# A nanobody against acylphosphatase, variant by variant

Our target was acylphosphatase: MIEETKRVHVIVEGRVQGVFFRAFTRDAAVNLGLSGWVRNQPNGSVEAIVEGEKTAVEKMLQWFYQGSPNSIVEKVHTTEESPAGDSSTFEIHYY

The starting nanobody, numbered sequentially along its chain, was: QVQLQESGGGLVQAGGSLRLSCAASGFVFSNGIMGWYRQAPGKEREFVALINRGGAELYADSVKGRFTISRDNAKNTVYLQMNSLKPEDTAVYYCARQEGRSYLAPLYWGQGTQVTVSS

Modelled complex:
């Protein structure tokens, strides 16, 4: 059975920088078999793209509400995008 | 011991409302995610709603606008207000607790409470 692929753009607000948020995001995405990337934004938020099997993406979205152990996630903004199939990995970006 | 006990289920007519409660013990209630899941006969358990320690809420598309999750940290209780109920909402509803990054799914579950919505 062919599984549906989903891609979501995510902005996470709260105490989410300086708390290893990006590293925990990468670990969670890899464990779920998801591709994409995560980066800090200048305004203090964290931005991510996650793409993969629909159920895994839904679990990743739930994970963003937990965040890293020392984070406090206050808002999660999501926008669904058309799947791009443009990466086989999940990476931390620094820009 | 971690314990989650749901209450407030029952039989209700379509269009009606119910409020579920989940009393929690055995952990620091305020520092993690509390959520609601449901399982209809013959189907897999599905996500309904969650609330994180910062108060942010996430809902499944099928319940958005009709259900509201909330919590009372002083009473160690999470609630699910269910309005505009439909027969499709018939299921056993489970309270759940998720902790830490190593738990990408809920770690602890309640016993469940039956909600039946008649047409």
């Amino acid at each position: 059975m062919i599984e549906e692929t989903k891609r979501v753009h995510v902005i996470v607000e709260g105490r989410v920088q300086g708390v290893f948020f990006r590293a925990f995001t990468r670990d969670a995405a890899v464990n779920l078999g998801l591709s994409g990337w995560v980066r800090n934004q200048p305004n203090g938020s964290v931005e991510a793209i996650v793409e993969g099997e629909k159920t895994a993406v839904e679990k990743m979205l739930q994970w963003f509400y937990q965040g890293s152990p020392n984070s406090i996630v206050e808002k999660v903004h999501t926008t669904e995008e058309s799947p791009a199939g443009d990466s086989s990995t999940f990476e931390i970006h620094y820009y | 011991q971690v314990q989650l006990q749901e209450s407030g289920g029952g039989l209700v007519q379509a269009g009606g409302s119910l409020r579920l409660s989940c009393a929690a013990s055995g952990f620091v209630f305020s520092n993690g995610i509390m959520g609601w899941y449901r399982q209809a006969p013959g189907k897999e358990r599905e996500f309904v709603a969650l609330i994180n320690r910062g108060g942010a809420e996430l809902y499944a598309d099928s319940v958005k606008g009709r259900f509201t999750i909330s919590r009372d940290n002083a009473k160690n209780t999470v609630y699910l207000q269910m309005n505009s109920l439909k027969p499709e909402d018939t299921a056993v509803y489970y309270c759940a607790r998720q902790e830490g990054r190593s738990y990408l799914a809920p770690l602890y579950w309640g016993q469940g409470t039956q909600v039946t919505v008649s047409s």

All the structures and outcomes here came from computed predictions, and none from measurement.

## CDR2 and CDR3 at the target surface

Predicted binding after our first mutation, L50F: sharply reduced. In the starting design, L50 of the binder's CDR2 rested against Q62 and Y65 on a target helix. With phenylalanine there, the nanobody could not be placed reliably. Perhaps the rigid ring was too large for a space that suited leucine. The starting sequence remained our working design.

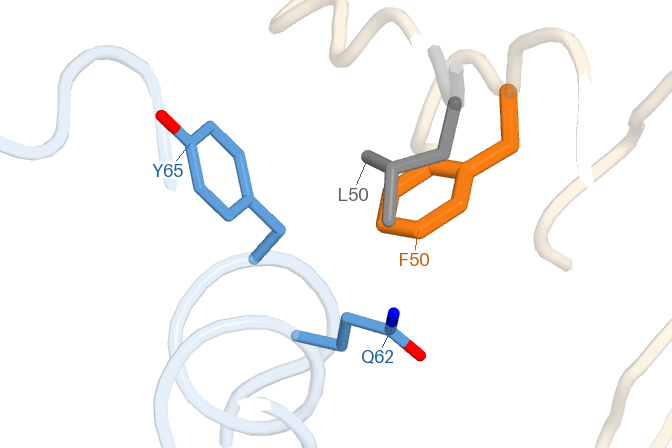
L50F beside target Q62 and Y65, with the old side chain in gray, the new one in orange and the target's residues in blue. In every panel, a dashed line is a polar contact in that particular model; the text goes by what most predictions agree on, which may be fewer bonds.

Predicted affinity following G32H, A56I and R101I turned out far lower. Beforehand, G32 in CDR1 had no consistent partner, A56 in CDR2 lay against target Y65, and R101 in CDR3 touched target F24 and formed a salt bridge with target D27. Isoleucine could not keep that bridge, and the other mutations added bulk. Without a dependable model of the complex, we could not divide the blame, and none was kept.

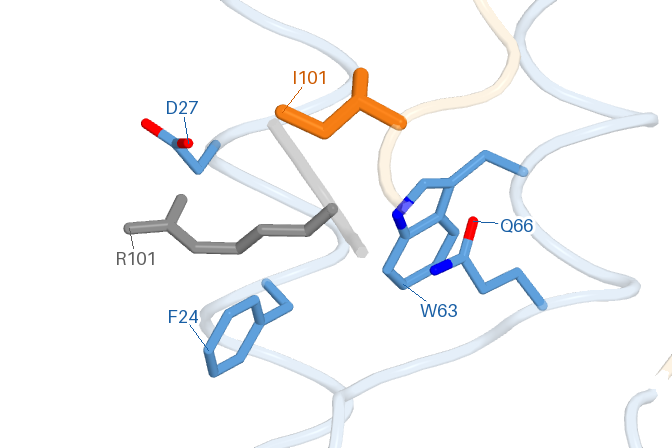
R101I with target F24, D27, W63 and Q66.

Think of the next pair, G100Q and R101I in CDR3, as neutral for predicted binding. Binder residue 101 gave up target F24 and D27 and only grazed Q66. Meanwhile, binder residue 100 went from brushing target Q66 to resting on P69, and binder Y103 gained a hydrogen bond to target N31. The salt bridge thus seemed replaceable, which cast some suspicion on G32H or A56I in the previous variant. The working design stayed as it was.

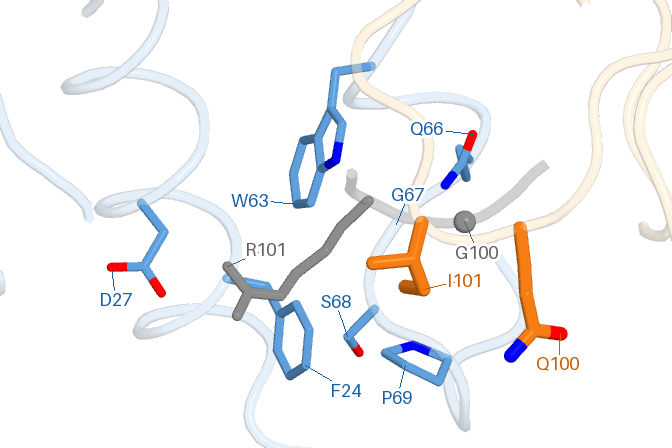
G100Q and R101I among target residues including F24, D27, Q66 and P69.

Introduced into the working design, E57Y and L58W in CDR2 produced a loss in predicted binding. Binder E57 had only skimmed target Y65, while binder L58 had leaned on both Q62 and Y65. The variant had no trustworthy docked structure. Two large aromatics may have crowded the target helix, and both were left behind.

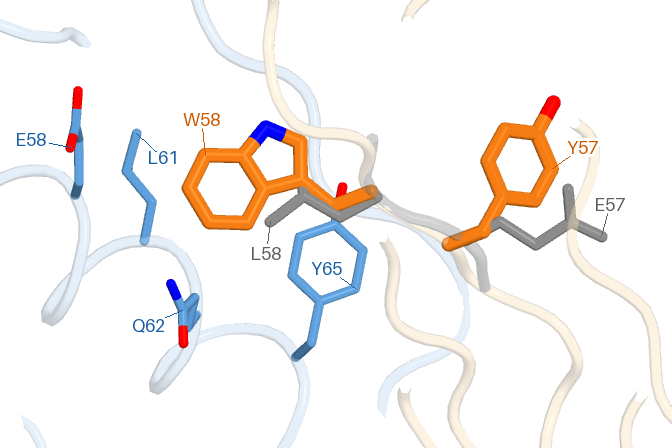
E57Y and L58W near target L61, Q62 and Y65.

N52L, E57P and L58P versus the working design: a large predicted advantage to the working design. N52 in CDR2 had touched target Y65 and hydrogen bonded to the backbone of target Y65 and V73, bonds that a leucine side chain cannot make. The prolines, at binder positions also facing Y65, could have distorted the backbone as well. No convincing complex emerged to test either idea, and the variant was dropped.

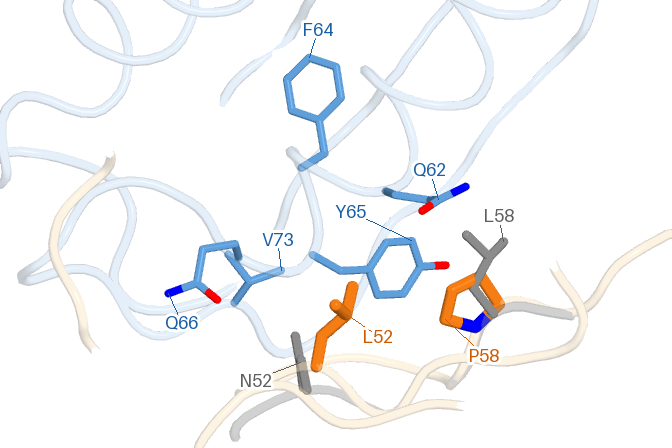
N52L and L58P, laid onto the earlier design's pose, with target Q62, Y65, Q66 and V73.

## Around target Y65

The binder with I33L was a stronger predicted hit than the working design. In CDR1, I33 had contacted target Q66; leucine kept that contact and also reached target Y65. Notice that the two side chains are the same size and differ in where they branch. Moving the branch outward apparently gave a closer fit to the helix. I33L entered the working design.

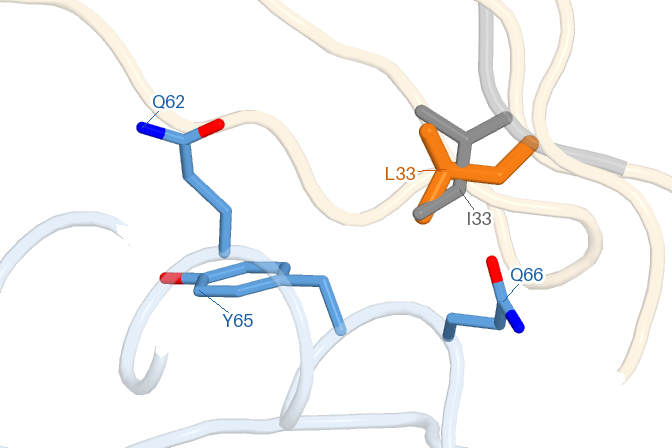
I33L beside target Q62, Y65 and Q66.

Predicted binding after A56V: reduced. This CDR2 residue still lay against target Y65 and now touched target E74 too, so the contacts alone did not explain the loss. A branched side chain may have been awkward here, which would also fit the earlier variant containing A56I. Alanine stayed.

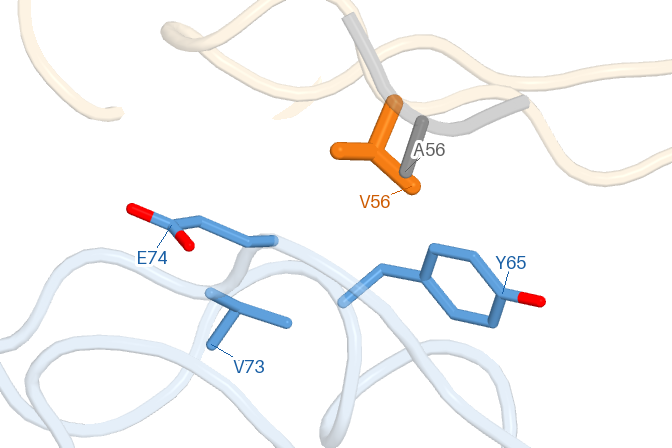
A56V with target Y65, V73 and E74.

Computed affinity following L50W, Q98K and Y103P turned out much lower. In the working design, binder L50 sat against target Q62 and Y65. Over in CDR3, Q98 touched and hydrogen bonded to target Q66, and Y103 rested on target W63. The variant found no reliable placement. Tryptophan at 50 recalled the trouble with phenylalanine, although the other mutations could have contributed. None was carried forward.

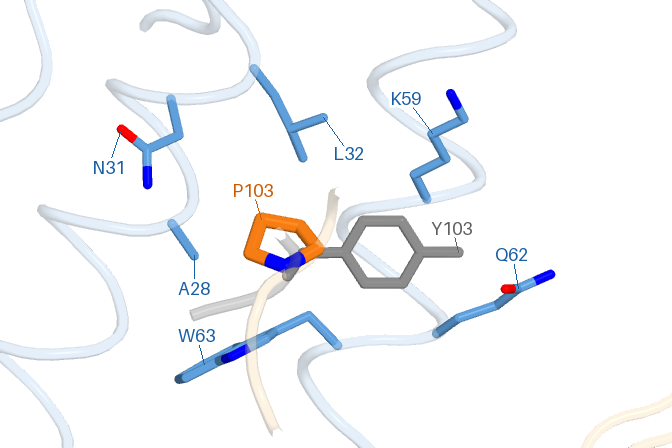
Y103P among target residues including A28, N31, L32 and W63.

## Near target L32 and E74

Think of G54A with L104Y as a large upgrade to predicted binding. In CDR2, G54 had scarcely reached target V73, whereas alanine settled against target E74. In CDR3, residue 104 shifted from target N31 to L32. A methyl group may have filled a small gap beside the strand, and the tyrosine ring may have found a useful nonpolar partner. Neither could be credited alone, and both joined the working design.

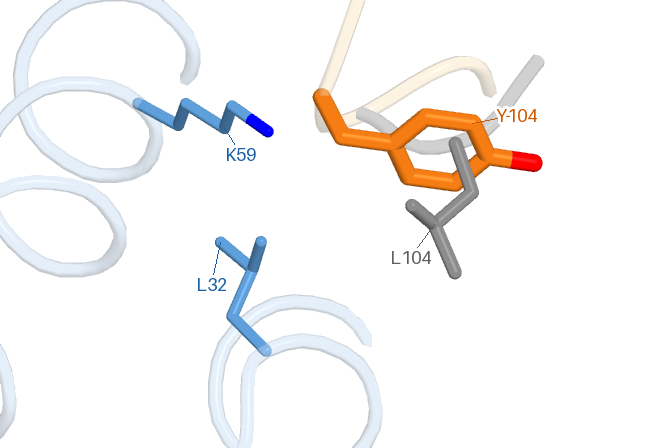
L104Y near target L32 and K59, with the old binder laid onto the new pose.

Introduced into the working design on its own, Y103P produced no net change in predicted binding. The CDR3 tyrosine had touched target A28 and W63, and proline held on to W63. So the aromatic ring seemed dispensable, and the earlier loss involving Y103P more likely came from L50W or Q98K, though the background had since changed. The working design was left alone.

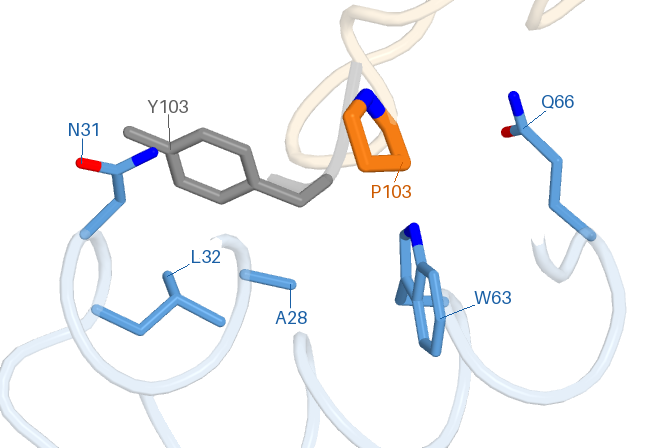
Y103P with target A28, N31, L32, W63 and Q66.

L33V, N52T and Y104N versus the working design: the prediction favored the working design by a wide margin. Binder L33 had covered target Y65 and Q66, binder N52 had bonded to the backbone of target Y65 and V73, and binder Y104 had rested on target L32. Each replacement was shorter and may have fallen short of its partners, but the modelled complex was too uncertain to tell. All were set aside.

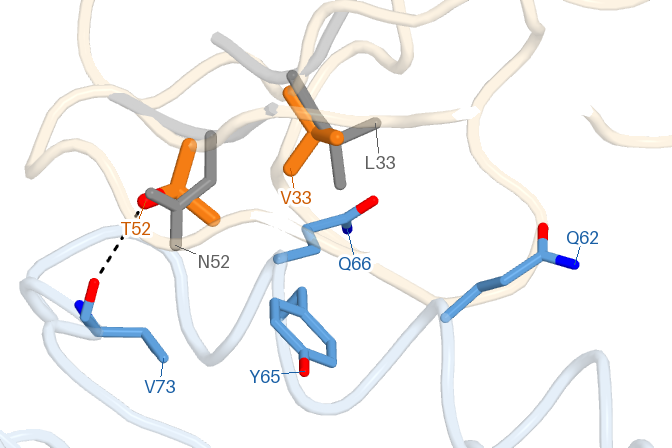
L33V and N52T beside target Q62, Y65, Q66 and V73.

The binder with A54L and L58V, both in CDR2, was a far weaker predicted hit than the working design. Leucine at 54 kept target E74 and added I72. Valine at 58 kept target Y65 but lost Q62, and binder L50 also slipped off Y65. One reading was that extra contact with the strand could not repay a looser fit on the helix. Neither mutation was retained.

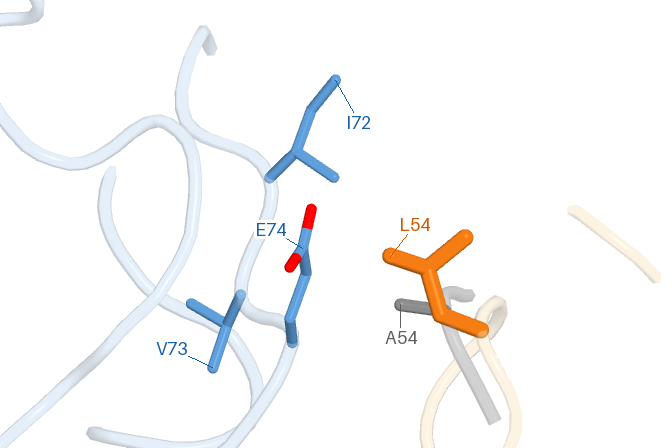
A54L along target I72, V73 and E74.

## Target Q62 to P69 and its neighbors

Predicted binding after L50W alone: greatly reduced. Where the CDR2 leucine had fitted against target Q62 and Y65, tryptophan left no credible bound arrangement. Both aromatics had now been costly as single mutations, which suggested a tight limit on space here. Leucine stayed.

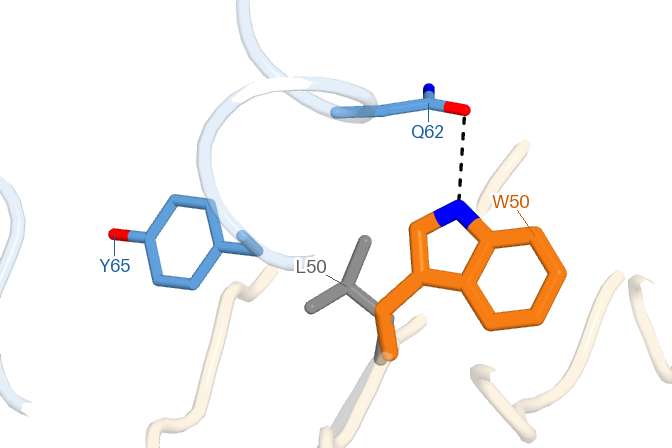
L50W with target Q62 and Y65.

Predicted affinity following R101F, Y103P and Y104L, all in CDR3, turned out higher. Binder R101 had been touching target F24. Phenylalanine kept that contact, spread across target Q66, S68 and P69, and made a backbone hydrogen bond to target W63. Proline at 103 retained target A28 and W63 and added L32, while residue 104, leucine once more, moved from target L32 back to N31. Binder framework residue Y37 lost a hydrogen bond to target Q62.

The broad fit of the phenylalanine ring was a plausible source of the gain, but no variant isolated it. All three mutations went into the working design.

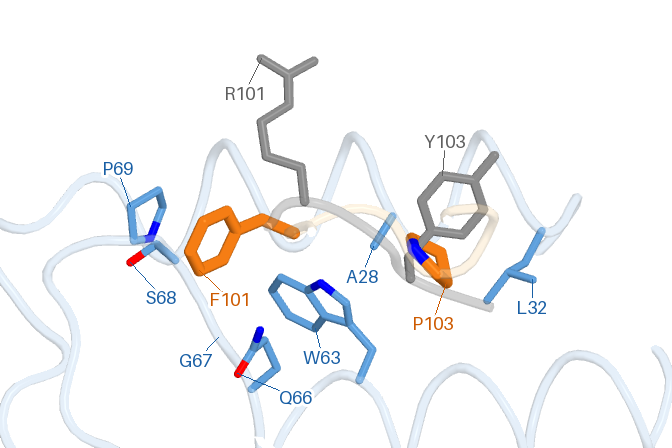
R101F and Y103P among target A28, L32, W63, Q66, S68 and P69.

Think of N52Q with A54T, back in CDR2, as a downgrade to predicted binding. Glutamine at 52 kept the hydrogen bond to the backbone of target Y65, but lost both the packing against that residue and the bond to target V73. Threonine at 54 picked up a bond to the V73 backbone and touched target V73 and E74, and binder Y37 regained its bond to target Q62. These replacements apparently did not match the geometry of asparagine and alanine, so the working design was unchanged.

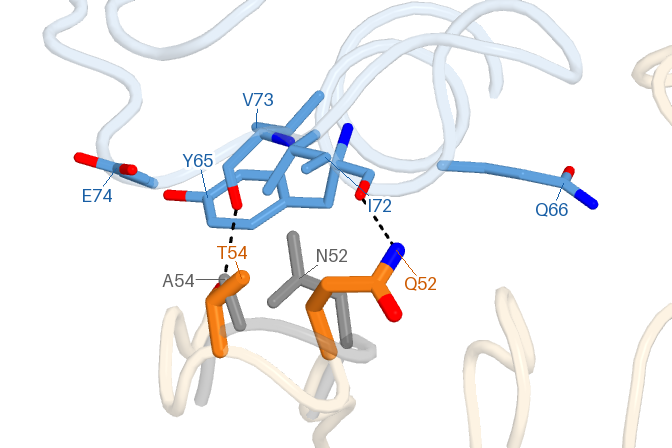
N52Q and A54T with target Y65, Q66, I72, V73 and E74.

Introduced into the working design, L58F and F101D produced a large loss in predicted binding. In CDR3, aspartate kept the backbone hydrogen bond to target W63 but none of the ring's packing. In CDR2, F58 stayed on target Y65 while trading Q62 for K75 and V76.

The effects spread. Binder F47 and L50 came away from target Q62, and binder A54 from target E74. In return, binder Y37 bonded to target Q62, binder N52 touched target Q66, and binder R53 made a backbone hydrogen bond to Q66. A charge at the ring's former site, extra bulk at 58, or both may have shifted the fit. Neither was kept.

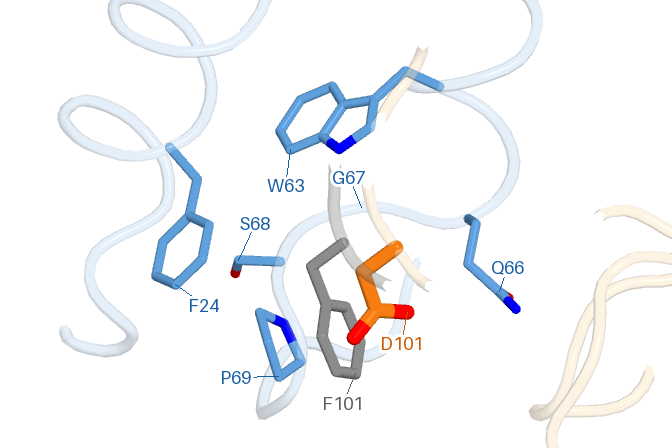
F101D with target F24, W63, Q66, S68 and P69.

## The interface as a whole

The best design overall was: QVQLQESGGGLVQAGGSLRLSCAASGFVFSNGLMGWYRQAPGKEREFVALINRAGAELYADSVKGRFTISRDNAKNTVYLQMNSLKPEDTAVYYCARQEGFSPLAPLYWGQGTQVTVSS

It differed from the start by I33L, G54A, R101F and Y103P. Its predicted binding was far better, and its interface was modelled with confidence.

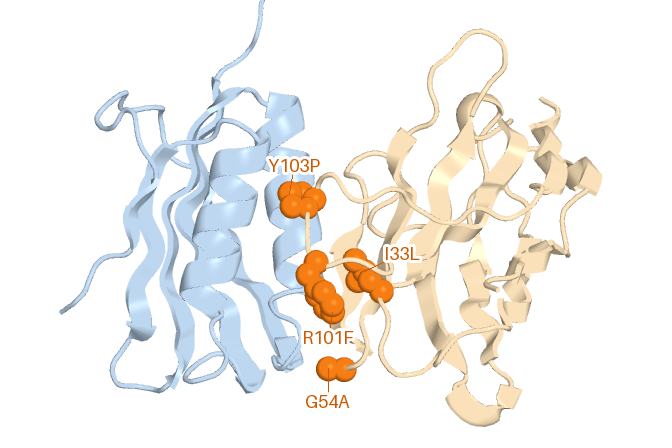
The whole final complex, with the target in pale blue, the binder in pale orange and the side chains that differ from the start as orange spheres.

So what did this target want from a binder? Around target Q62, Y65 and Q66, the predictions favored leucines at binder positions 33, 50 and 58, supported by framework F47. They favored asparagine at binder position 52, bonding to the backbone of target Y65 and V73, and small alanines at 54 and 56 against target E74 and Y65.

In CDR3, the favored combination put an aromatic ring at 101 across target F24, Q66, S68 and P69, a proline at 103 against target A28, L32 and W63, and a leucine at 104 beside target N31. Tyrosine was also accommodated at 103 and 104, and a salt bridge to target D27 appeared unnecessary.

As for what to avoid in the binder, the predictions spoke most clearly against aromatics at 50 and valine at 56. With less certainty, because these mutations came in combinations, they also disfavored replacing N52 or L58, going larger than alanine at 54, and putting aspartate at 101.